Nanobody design against dethiobiotin synthetase from Eggerthellaceae

The target is dethiobiotin synthetase from Eggerthellaceae, and the sequence used here may be a single domain of the protein. The site is a largely helical patch with adjoining loops, where leucines and alanines lie among polar and charged side chains. The binder is a nanobody (VHH). All structures and outcomes below are computed, so they are plausible predictions that no experiment has checked.

Target sequence: MAAGGEASPAPFALLARAHIERLGVSKAEFCRRTLLSEKTYERIRYGRIADRPRPETVMQVCVGLGLPLPDAEELFNAAGYHLGGCVLHEAYRALLAQGGLTVYGCDAALRSLGLPPLARWAEEP

Starting nanobody: QVQLQESGGGLVQAGDSLRLSCAASGRTSSIFIMGWFRQAPGKEREFVAASSVETIRLDSVKGRFTISRNNAKNTVYLQMNSLKPEDTAVYYCVALLVVYDPATGRNTVTKYWGQGTQVTVSS

Modelled complex:
């Protein structure tokens, strides 16, 4: 399946799904790389998200799929966010521009800058 | 592996400007973010500003401090305008590096700190 669904009403989900299919990433690999739940994968894959995903979720998708900065910017915009709209989102942009980082690596960088981490797993002491 | 040398601190009066510099040397090719933290007496070290290699800027001191970077010299600058006594602190340069960890087979992020430069703003 080469492209996202032509009838889906959720622009973020359409673009994310297109990248998942283009890259040939399985559900298991997606969840391993993004550190997102299978339930989150299902919501993205089927394009029926009524709520806008959190910026952290979008960031985890971008990093886990290894998207280059232009593709990541498009995905954030489709979710209703602007990379560079605040200090945190400018940090996301810098991490995405670097490339080659894992979600864990991005989380470590954010913590090193005193910025909010990406996910709850990092909330443990 | 990476050494950071700050300069440009000193004693100034409220309302003055200062420009801090931080030059990186050693294995600098893995540096992807350079920036500044500051630590006032009795307080925790706090984030001030950072810049990526792609010249993307991050700052937390609204409107008064501007970070810039000279990638050819591996040097980051902090332009500090309209200084106030509450800006008095030791200012530390930081560099974030991508480092391959052979024990885990994964890339990690490691940070290096400079020795700090004192900025004192008198009223």
């Amino acid at each position: 399946m080469a492209a996202g669904g032509e009838a889906s009403p959720a622009p973020f989900a359409l673009l994310a799904r297109a990248h998942i299919e283009r890259l040939g990433v399985s559900k298991a690999e997606f969840c391993r790389r993004t550190l997102l739940s299978e339930k989150t994968y299902e919501r993205i894959r089927y394009g029926r998200i009524a709520d806008r995903p959190r910026p952290e979720t979008v960031m985890q998708v971008c990093v886990g799929l290894g998207l280059p900065l232009p593709d990541a910017e498009e995905l954030f915009n489709a979710a209703g966010y602007h990379l560079g709209g605040c200090v945190l989102h400018e940090a996301y942009r810098a991490l995405l521009a670097q490339g080659g980082l894992t979600v864990y690596g991005c989380d470590a960088a954010l913590r090193s800058l005193g910025l909010p981490p990406l996910a709850r797993w990092a909330e443990e002491p | 592996q990476v050494q950071l040398q700050e300069s440009g601190g000193g004693l100034v009066q409220a309302g003055d400007s200062l420009r801090l510099s931080c030059a990186a040397s050693g294995r600098t090719s893995s540096i992807f973010i350079m920036g500044w933290f500051r630590q006032a007496p009795g307080k925790e070290r706090e984030f001030v500003a950072a810049s990526s290699v792609e010249t993307i800027r991050l700052d937390s001191v609204k409107g008064r401090f501007t970070i810039s970077r000279n990638n050819a010299k591996n040097t980051v600058y902090l332009q500090m305008n309209s200084l106030k006594p509450e800006d008095t602190a030791v200012y530390y340069c930081v560099a974030l590096l991508v480092v391959y960890d052979p024990a885990t087979g994964r890339n990690t992020v490691t940070k290096y700190w400079g020795q700090g430069t004192q900025v004192t703003v008198s009223s």

Residues are numbered sequentially along each chain, with no antibody numbering scheme. Each design is made from, and compared with, the best one so far, called the incumbent.

The first design changes the binder's Phe32 to Leu in CDR1 and Arg106 to Pro in CDR3, and it underperforms the starting nanobody in silico. Phe32 originally rests against the target's Leu95, Gln98 and Leu101, while Arg106 only grazes target Tyr104. The variant cannot be placed reliably on the target, so its contacts are unknown. Leucine offers less surface than an aromatic ring, and proline restricts the loop backbone, so either could be responsible.

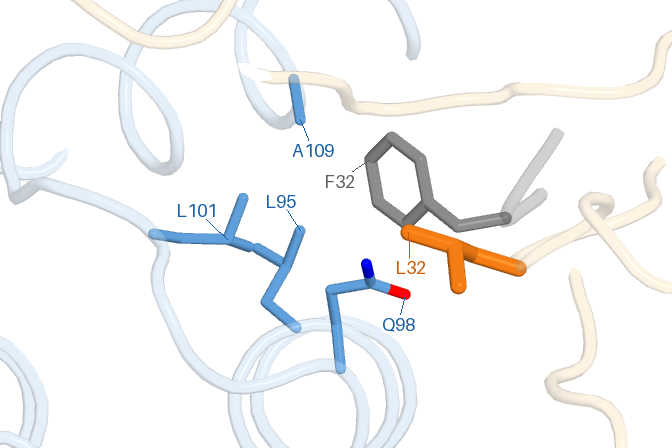
Binder Phe32 to Leu, with the old side chain in gray, the new one in orange, and target Leu95, Gln98, Leu101 and Ala109 in blue. Only one of the repeated predictions is pictured each time, with dashes for its possible hydrogen bonds; the text follows the consensus of the predictions, so the two can differ.

With Ile33 to Tyr in CDR1 and Leu58 to Phe in CDR2, the predicted effect is negative. In the incumbent, Ile33 touches target Leu113, and Leu58 lies against target Glu90 and Ala91. No dependable complex emerges for the variant. Both substitutions put a bulky ring where an aliphatic side chain already meets a helix, which suggests crowding at one position or both.

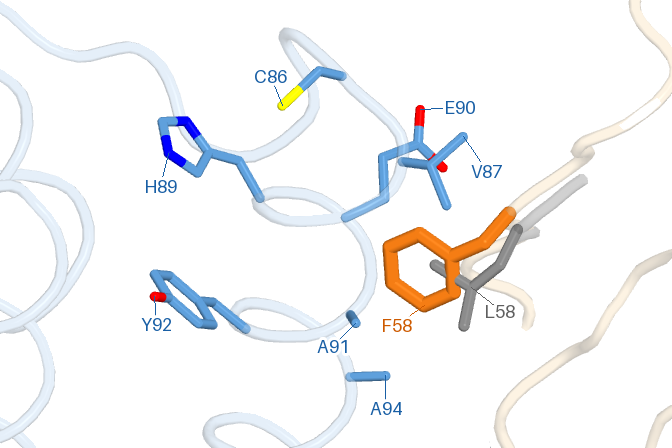
Binder Leu58 to Phe, overlaid on the incumbent's pose near target Val87, Glu90, Ala91 and Ala94.

Leu96 to Phe, alone in CDR3, underperforms in silico. The binder's Leu96 nestles against Ala109, Ser112 and Leu113 on one face of a target helix, whereas the phenylalanine variant has no well-defined placement. Since both side chains are hydrophobic, the likely problem is shape: a larger, rigid ring may not fit the space that leucine fills.

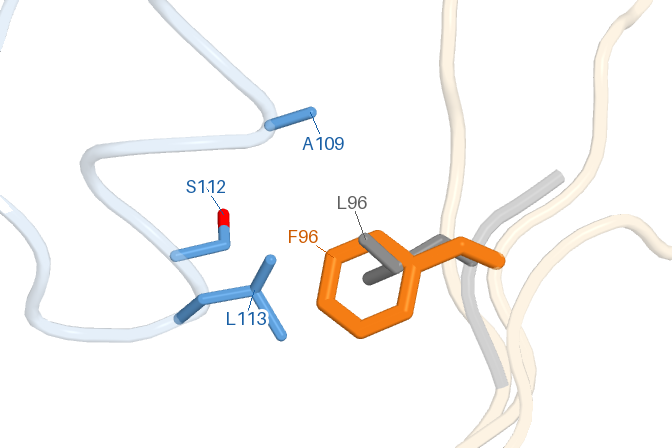
Binder Leu96 to Phe beside target Ala109, Ser112 and Leu113.

Phe32 to Leu on its own has a negative predicted effect. The ring's packing against target Leu95, Gln98 and Leu101 gives way to an uncertain docking. This substitution is therefore harmful even without Pro106, although that does not clear the proline. A broad aromatic face probably covers this part of the target better than leucine can.

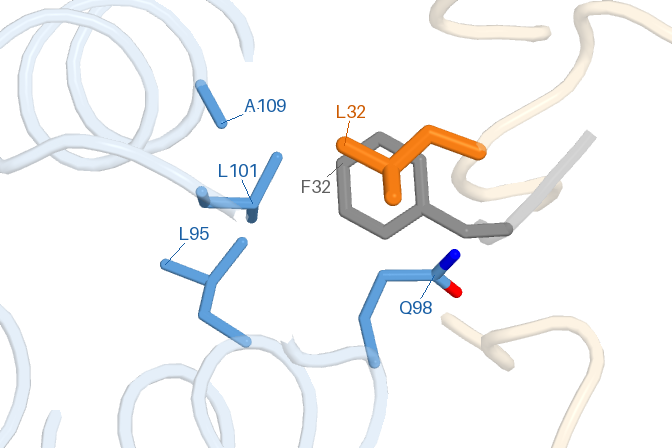
Binder Phe32 to Leu among target Leu95, Gln98, Leu101 and Ala109.

A design with Glu54 to Phe in CDR2 and Asn107 to Ser in CDR3 comes out about level with the incumbent in silico. Glu54 leans on target Ala97, but Phe54 finds no lasting partner. Asn107 only brushes target Gly100, while Ser107 forms a backbone hydrogen bond to target Thr102. The loss and the gain may cancel, or both may matter little. Neither substitution is kept.

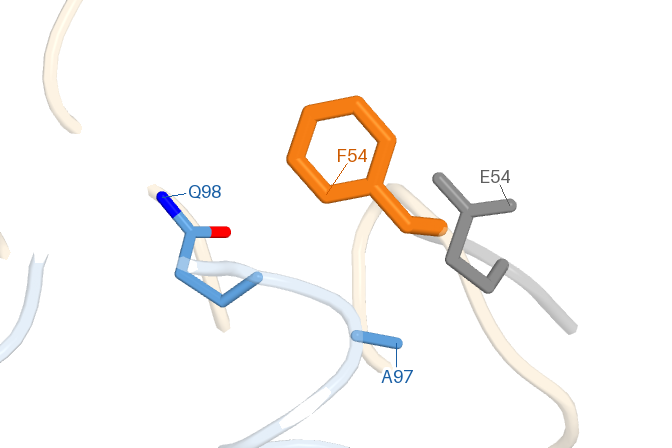
Binder Glu54 to Phe near target Ala97 and Gln98.

Changing Leu96 to His and Asn107 to Pro, both in CDR3, gives a design that underperforms in silico. Its position on the target is too uncertain for contacts to be read. Histidine brings a polar ring to the spot where leucine meets target Ala109, Ser112 and Leu113, plausibly a poor match. Asn107 has only its faint contact with target Gly100 to lose, but proline could also distort the loop.

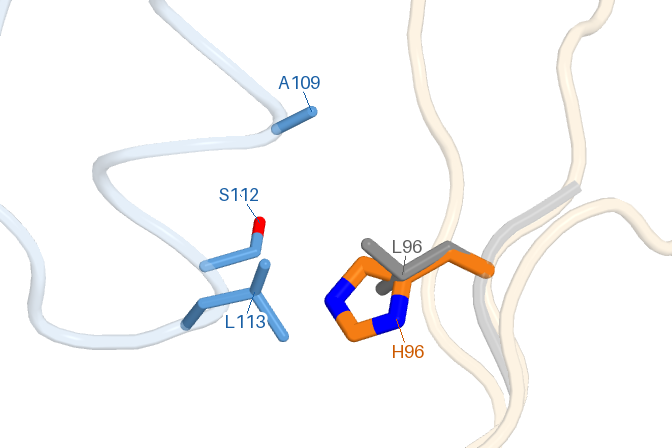
Binder Leu96 to His, overlaid on the incumbent's pose with target Ala109, Ser112 and Leu113.

For Ile33 to Met in CDR1 together with Leu96 to Gln in CDR3, the predicted effect is negative. Both original residues touch target Leu113, and the variant does not settle into a credible complex. Methionine is more flexible than isoleucine, and glutamine has an amide that is costly to bury without a partner. Either might loosen the nonpolar cluster around that target leucine.

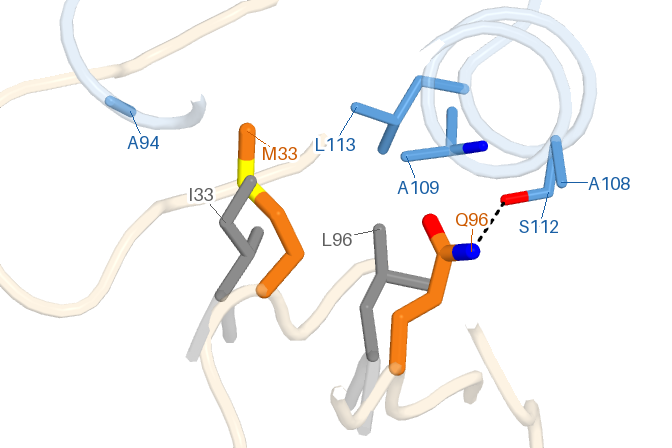
Binder Leu96 to Gln and Ile33 to Met, with target Ala94, Ala109, Ser112 and Leu113.

Asn107 to Val in CDR3 leaves the prediction essentially unchanged. In place of asparagine's light touch on target Gly100, Val107 makes a backbone hydrogen bond to target Thr102 and a backbone-to-backbone bond with target Gly105. These bonds do not involve the valine side chain, and they show that added contacts need not mean a better design. The starting nanobody remains the incumbent.

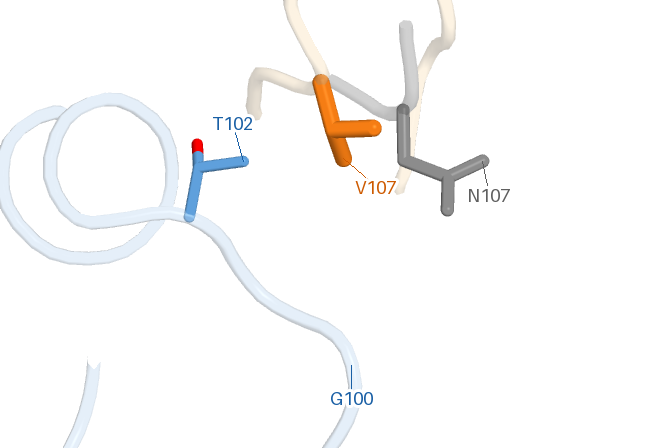
Binder Asn107 to Val near target Gly100 and Thr102.

Ile33 to Val in CDR1, paired with Leu96 to Glu in CDR3, underperforms in silico. The original contacts with the target helix around Leu113 have no trustworthy counterpart in the variant. Valine shortens one side chain, and glutamate brings a charge to a largely nonpolar surface. The two effects cannot be separated, but designs with Phe, His, Gln or Glu at binder position 96 all fall behind, consistent with a need for both leucine's shape and its hydrophobicity.

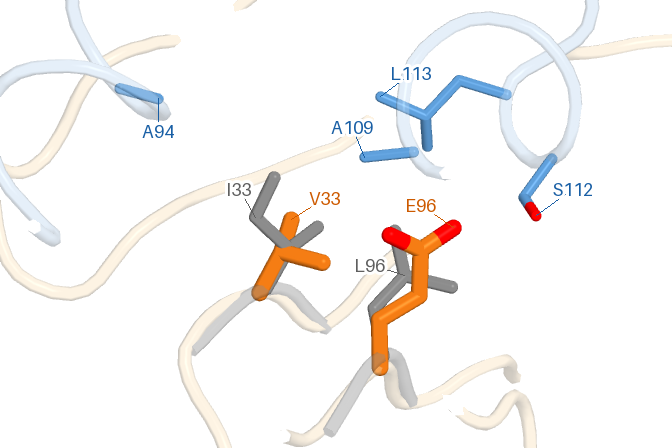
Binder Leu96 to Glu and Ile33 to Val, overlaid on the incumbent's pose with target Ala94, Ala109, Ser112 and Leu113.

A design with Glu54 to Leu and Arg57 to His, both in CDR2, outperforms the incumbent in silico. Leu54 sits against target Ala97 as the glutamate does, and His57 skims target Glu90 much like the arginine, so the contacts alone do not explain the gain. Leucine may suit alanine's methyl group better than a charged side chain does. Hydrophobicity is unlikely to be the whole story, because the earlier Phe54 holds no steady contact, and His57 may also contribute. Both substitutions are carried forward.

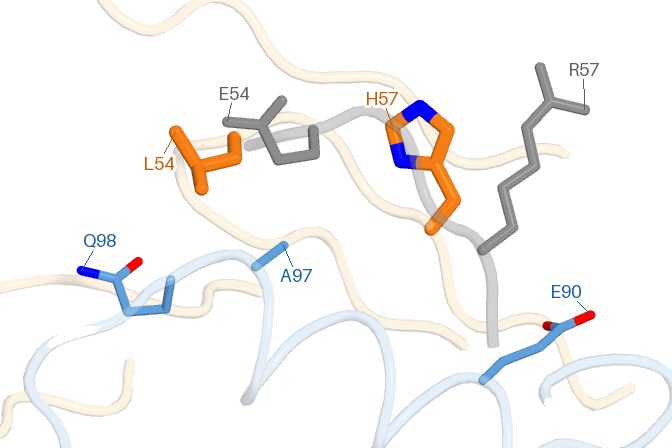
Binder Glu54 to Leu and Arg57 to His, with target Glu90, Ala97 and Gln98.

Leu58 to Val in CDR2 with Val109 to Gln in CDR3 has a strongly negative predicted effect. In the incumbent, Leu58 meets target Glu90 and Ala91, and the binder's Val109 meets target Ala108. The variant's binding mode is unresolved. A longer, polar glutamine may sit badly on a small nonpolar contact, or valine's branching near the backbone may disturb CDR2. Both substitutions are dropped.

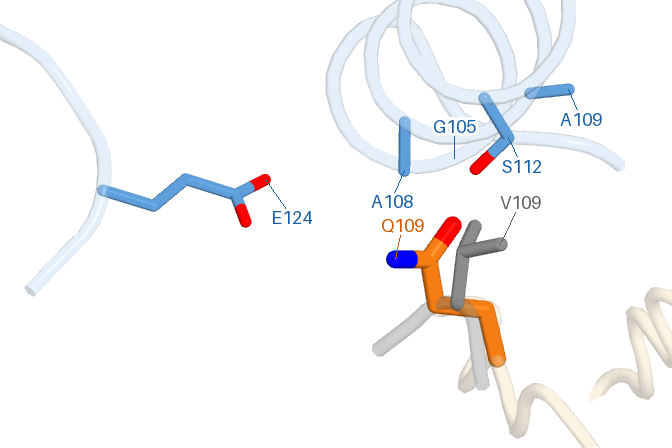
Binder Val109 to Gln near target Gly105, Ala108, Ala109 and Ser112.

With Val98 to Leu and Tyr100 to Thr in the binder's CDR3, the predicted effect is positive. Leu98 keeps valine's contact with target Leu101, and neither Tyr100 nor Thr100 engages the target consistently. The longer leucine may fit its hydrophobic partner more snugly, while threonine could act indirectly through the loop's shape. The unchanged contacts cannot decide between these readings, and the pair passes into the new incumbent.

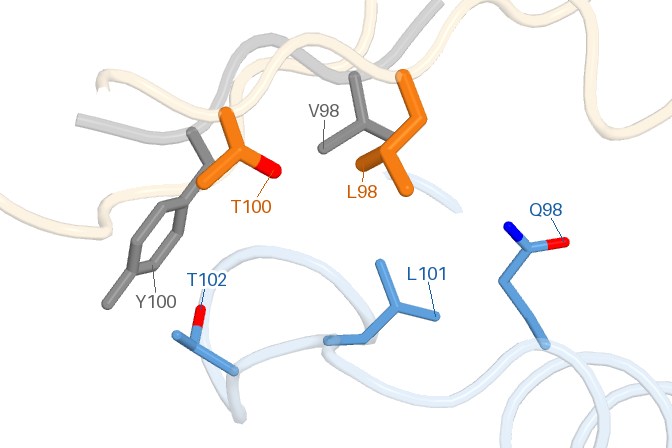
Binder Val98 to Leu and Tyr100 to Thr, with target Gln98, Leu101 and Thr102.

Ile56 to Ser in CDR2 underperforms by a wide margin in silico. Ile56 lies across target Arg93 and Ala94, and with serine there the nanobody has no convincing placement. As the only substitution, it accounts for the loss. A small hydroxyl side chain presumably cannot replace the nonpolar bulk that isoleucine presses against this helix.

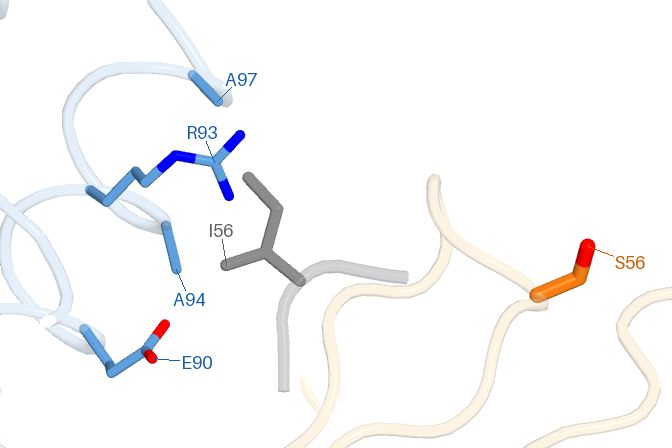
Binder Ile56 to Ser, overlaid on the incumbent's pose with target Glu90, Arg93, Ala94 and Ala97.

Leu58 to Ala in CDR2 outperforms the incumbent by a wide margin in silico and is kept. Alanine gives up leucine's packing against target Glu90 and Ala91 and only just reaches target Val87. Its neighbours change partners, however: binder Val53 now meets target Ala97, and Leu54 extends to target Arg93 and Ala94, while Ile56 lets go of that arginine. Removing bulk seems to let CDR2 settle differently along the helix. The earlier designs with Phe58 or Val58 are compatible with this idea, since both residues are larger than alanine, though each comes with a second substitution that clouds the comparison.

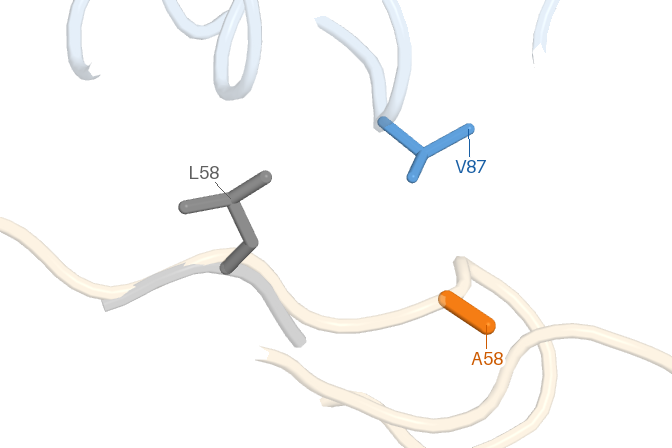
Binder Leu58 to Ala near target Val87, with the earlier binder overlaid on the new pose.

Ser30 to Asn in CDR1 with His57 to Tyr in CDR2 has a roughly neutral predicted effect. Neither residue at binder position 30 stays in touch with the target. His57 by now has a backbone hydrogen bond to target Glu90, and Tyr57 retains it, as is reasonable for a main-chain interaction. Elsewhere, binder Asn107 gains a backbone hydrogen bond to target Thr102, while binder Asp59 loses its hydrogen bond and packing with target Val87. The incumbent stays.

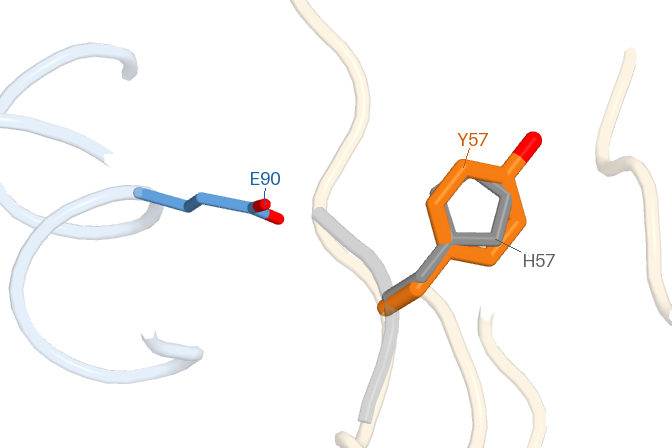
Binder His57 to Tyr beside target Glu90.

The best design overall carries Glu54 to Leu, Arg57 to His, Leu58 to Ala, Val98 to Leu and Tyr100 to Thr. It far outperforms the starting nanobody in silico, and its interface is predicted with confidence.

Final nanobody: QVQLQESGGGLVQAGDSLRLSCAASGRTSSIFIMGWFRQAPGKEREFVAASSVLTIHADSVKGRFTISRNNAKNTVYLQMNSLKPEDTAVYYCVALLLVTDPATGRNTVTKYWGQGTQVTVSS

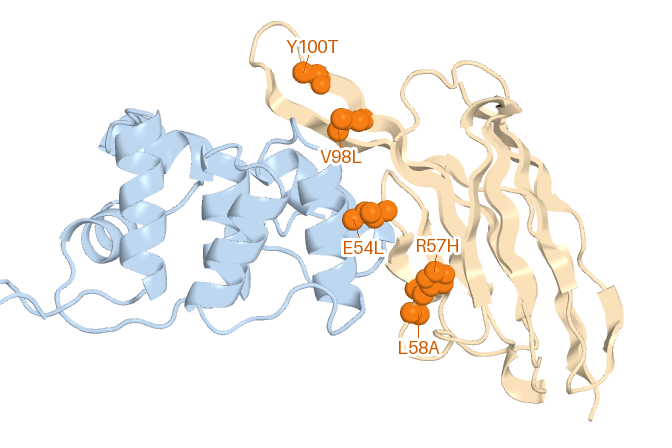
The whole final complex, with the target in pale blue, the binder in pale orange, and the side chains that differ from the start as orange spheres.

Against this target, the predictions favor a closely fitted hydrophobic core. The binder's Ile33, Leu96 and framework residues Phe37 and Phe47 gather around target Leu113, while Phe32 covers target Gln98 and Ala109 in the final complex. Single substitutions support keeping the aromatic ring at binder position 32 and leucine at 96. Aliphatic side chains also appear suitable at binder positions 98, against target Leu101, and 109, against target Ala108 and Ala109, although that evidence comes from paired substitutions.

In CDR2, the predictions favor aliphatic Val53, Leu54 and Ile56 along the target helix from Glu90 to Gln98, with a small alanine at binder position 58. Ile56 and Ala58 have the clearest support. Polar contacts complete the modelled interface: binder Lys62 forms a salt bridge with target Glu90, and binder His57, Asp59, Asn107 and Lys111 hydrogen-bond to target Glu90, Val87, Thr102 and Ser112, respectively. Binder positions 30, 57 and 107 appear to tolerate some variation. The changes the predictions disfavor in the binder are trading the ring at 32 for leucine, placing a small polar residue at 56, restoring bulk at 58, and putting an aromatic or, probably, a polar or charged side chain at 96.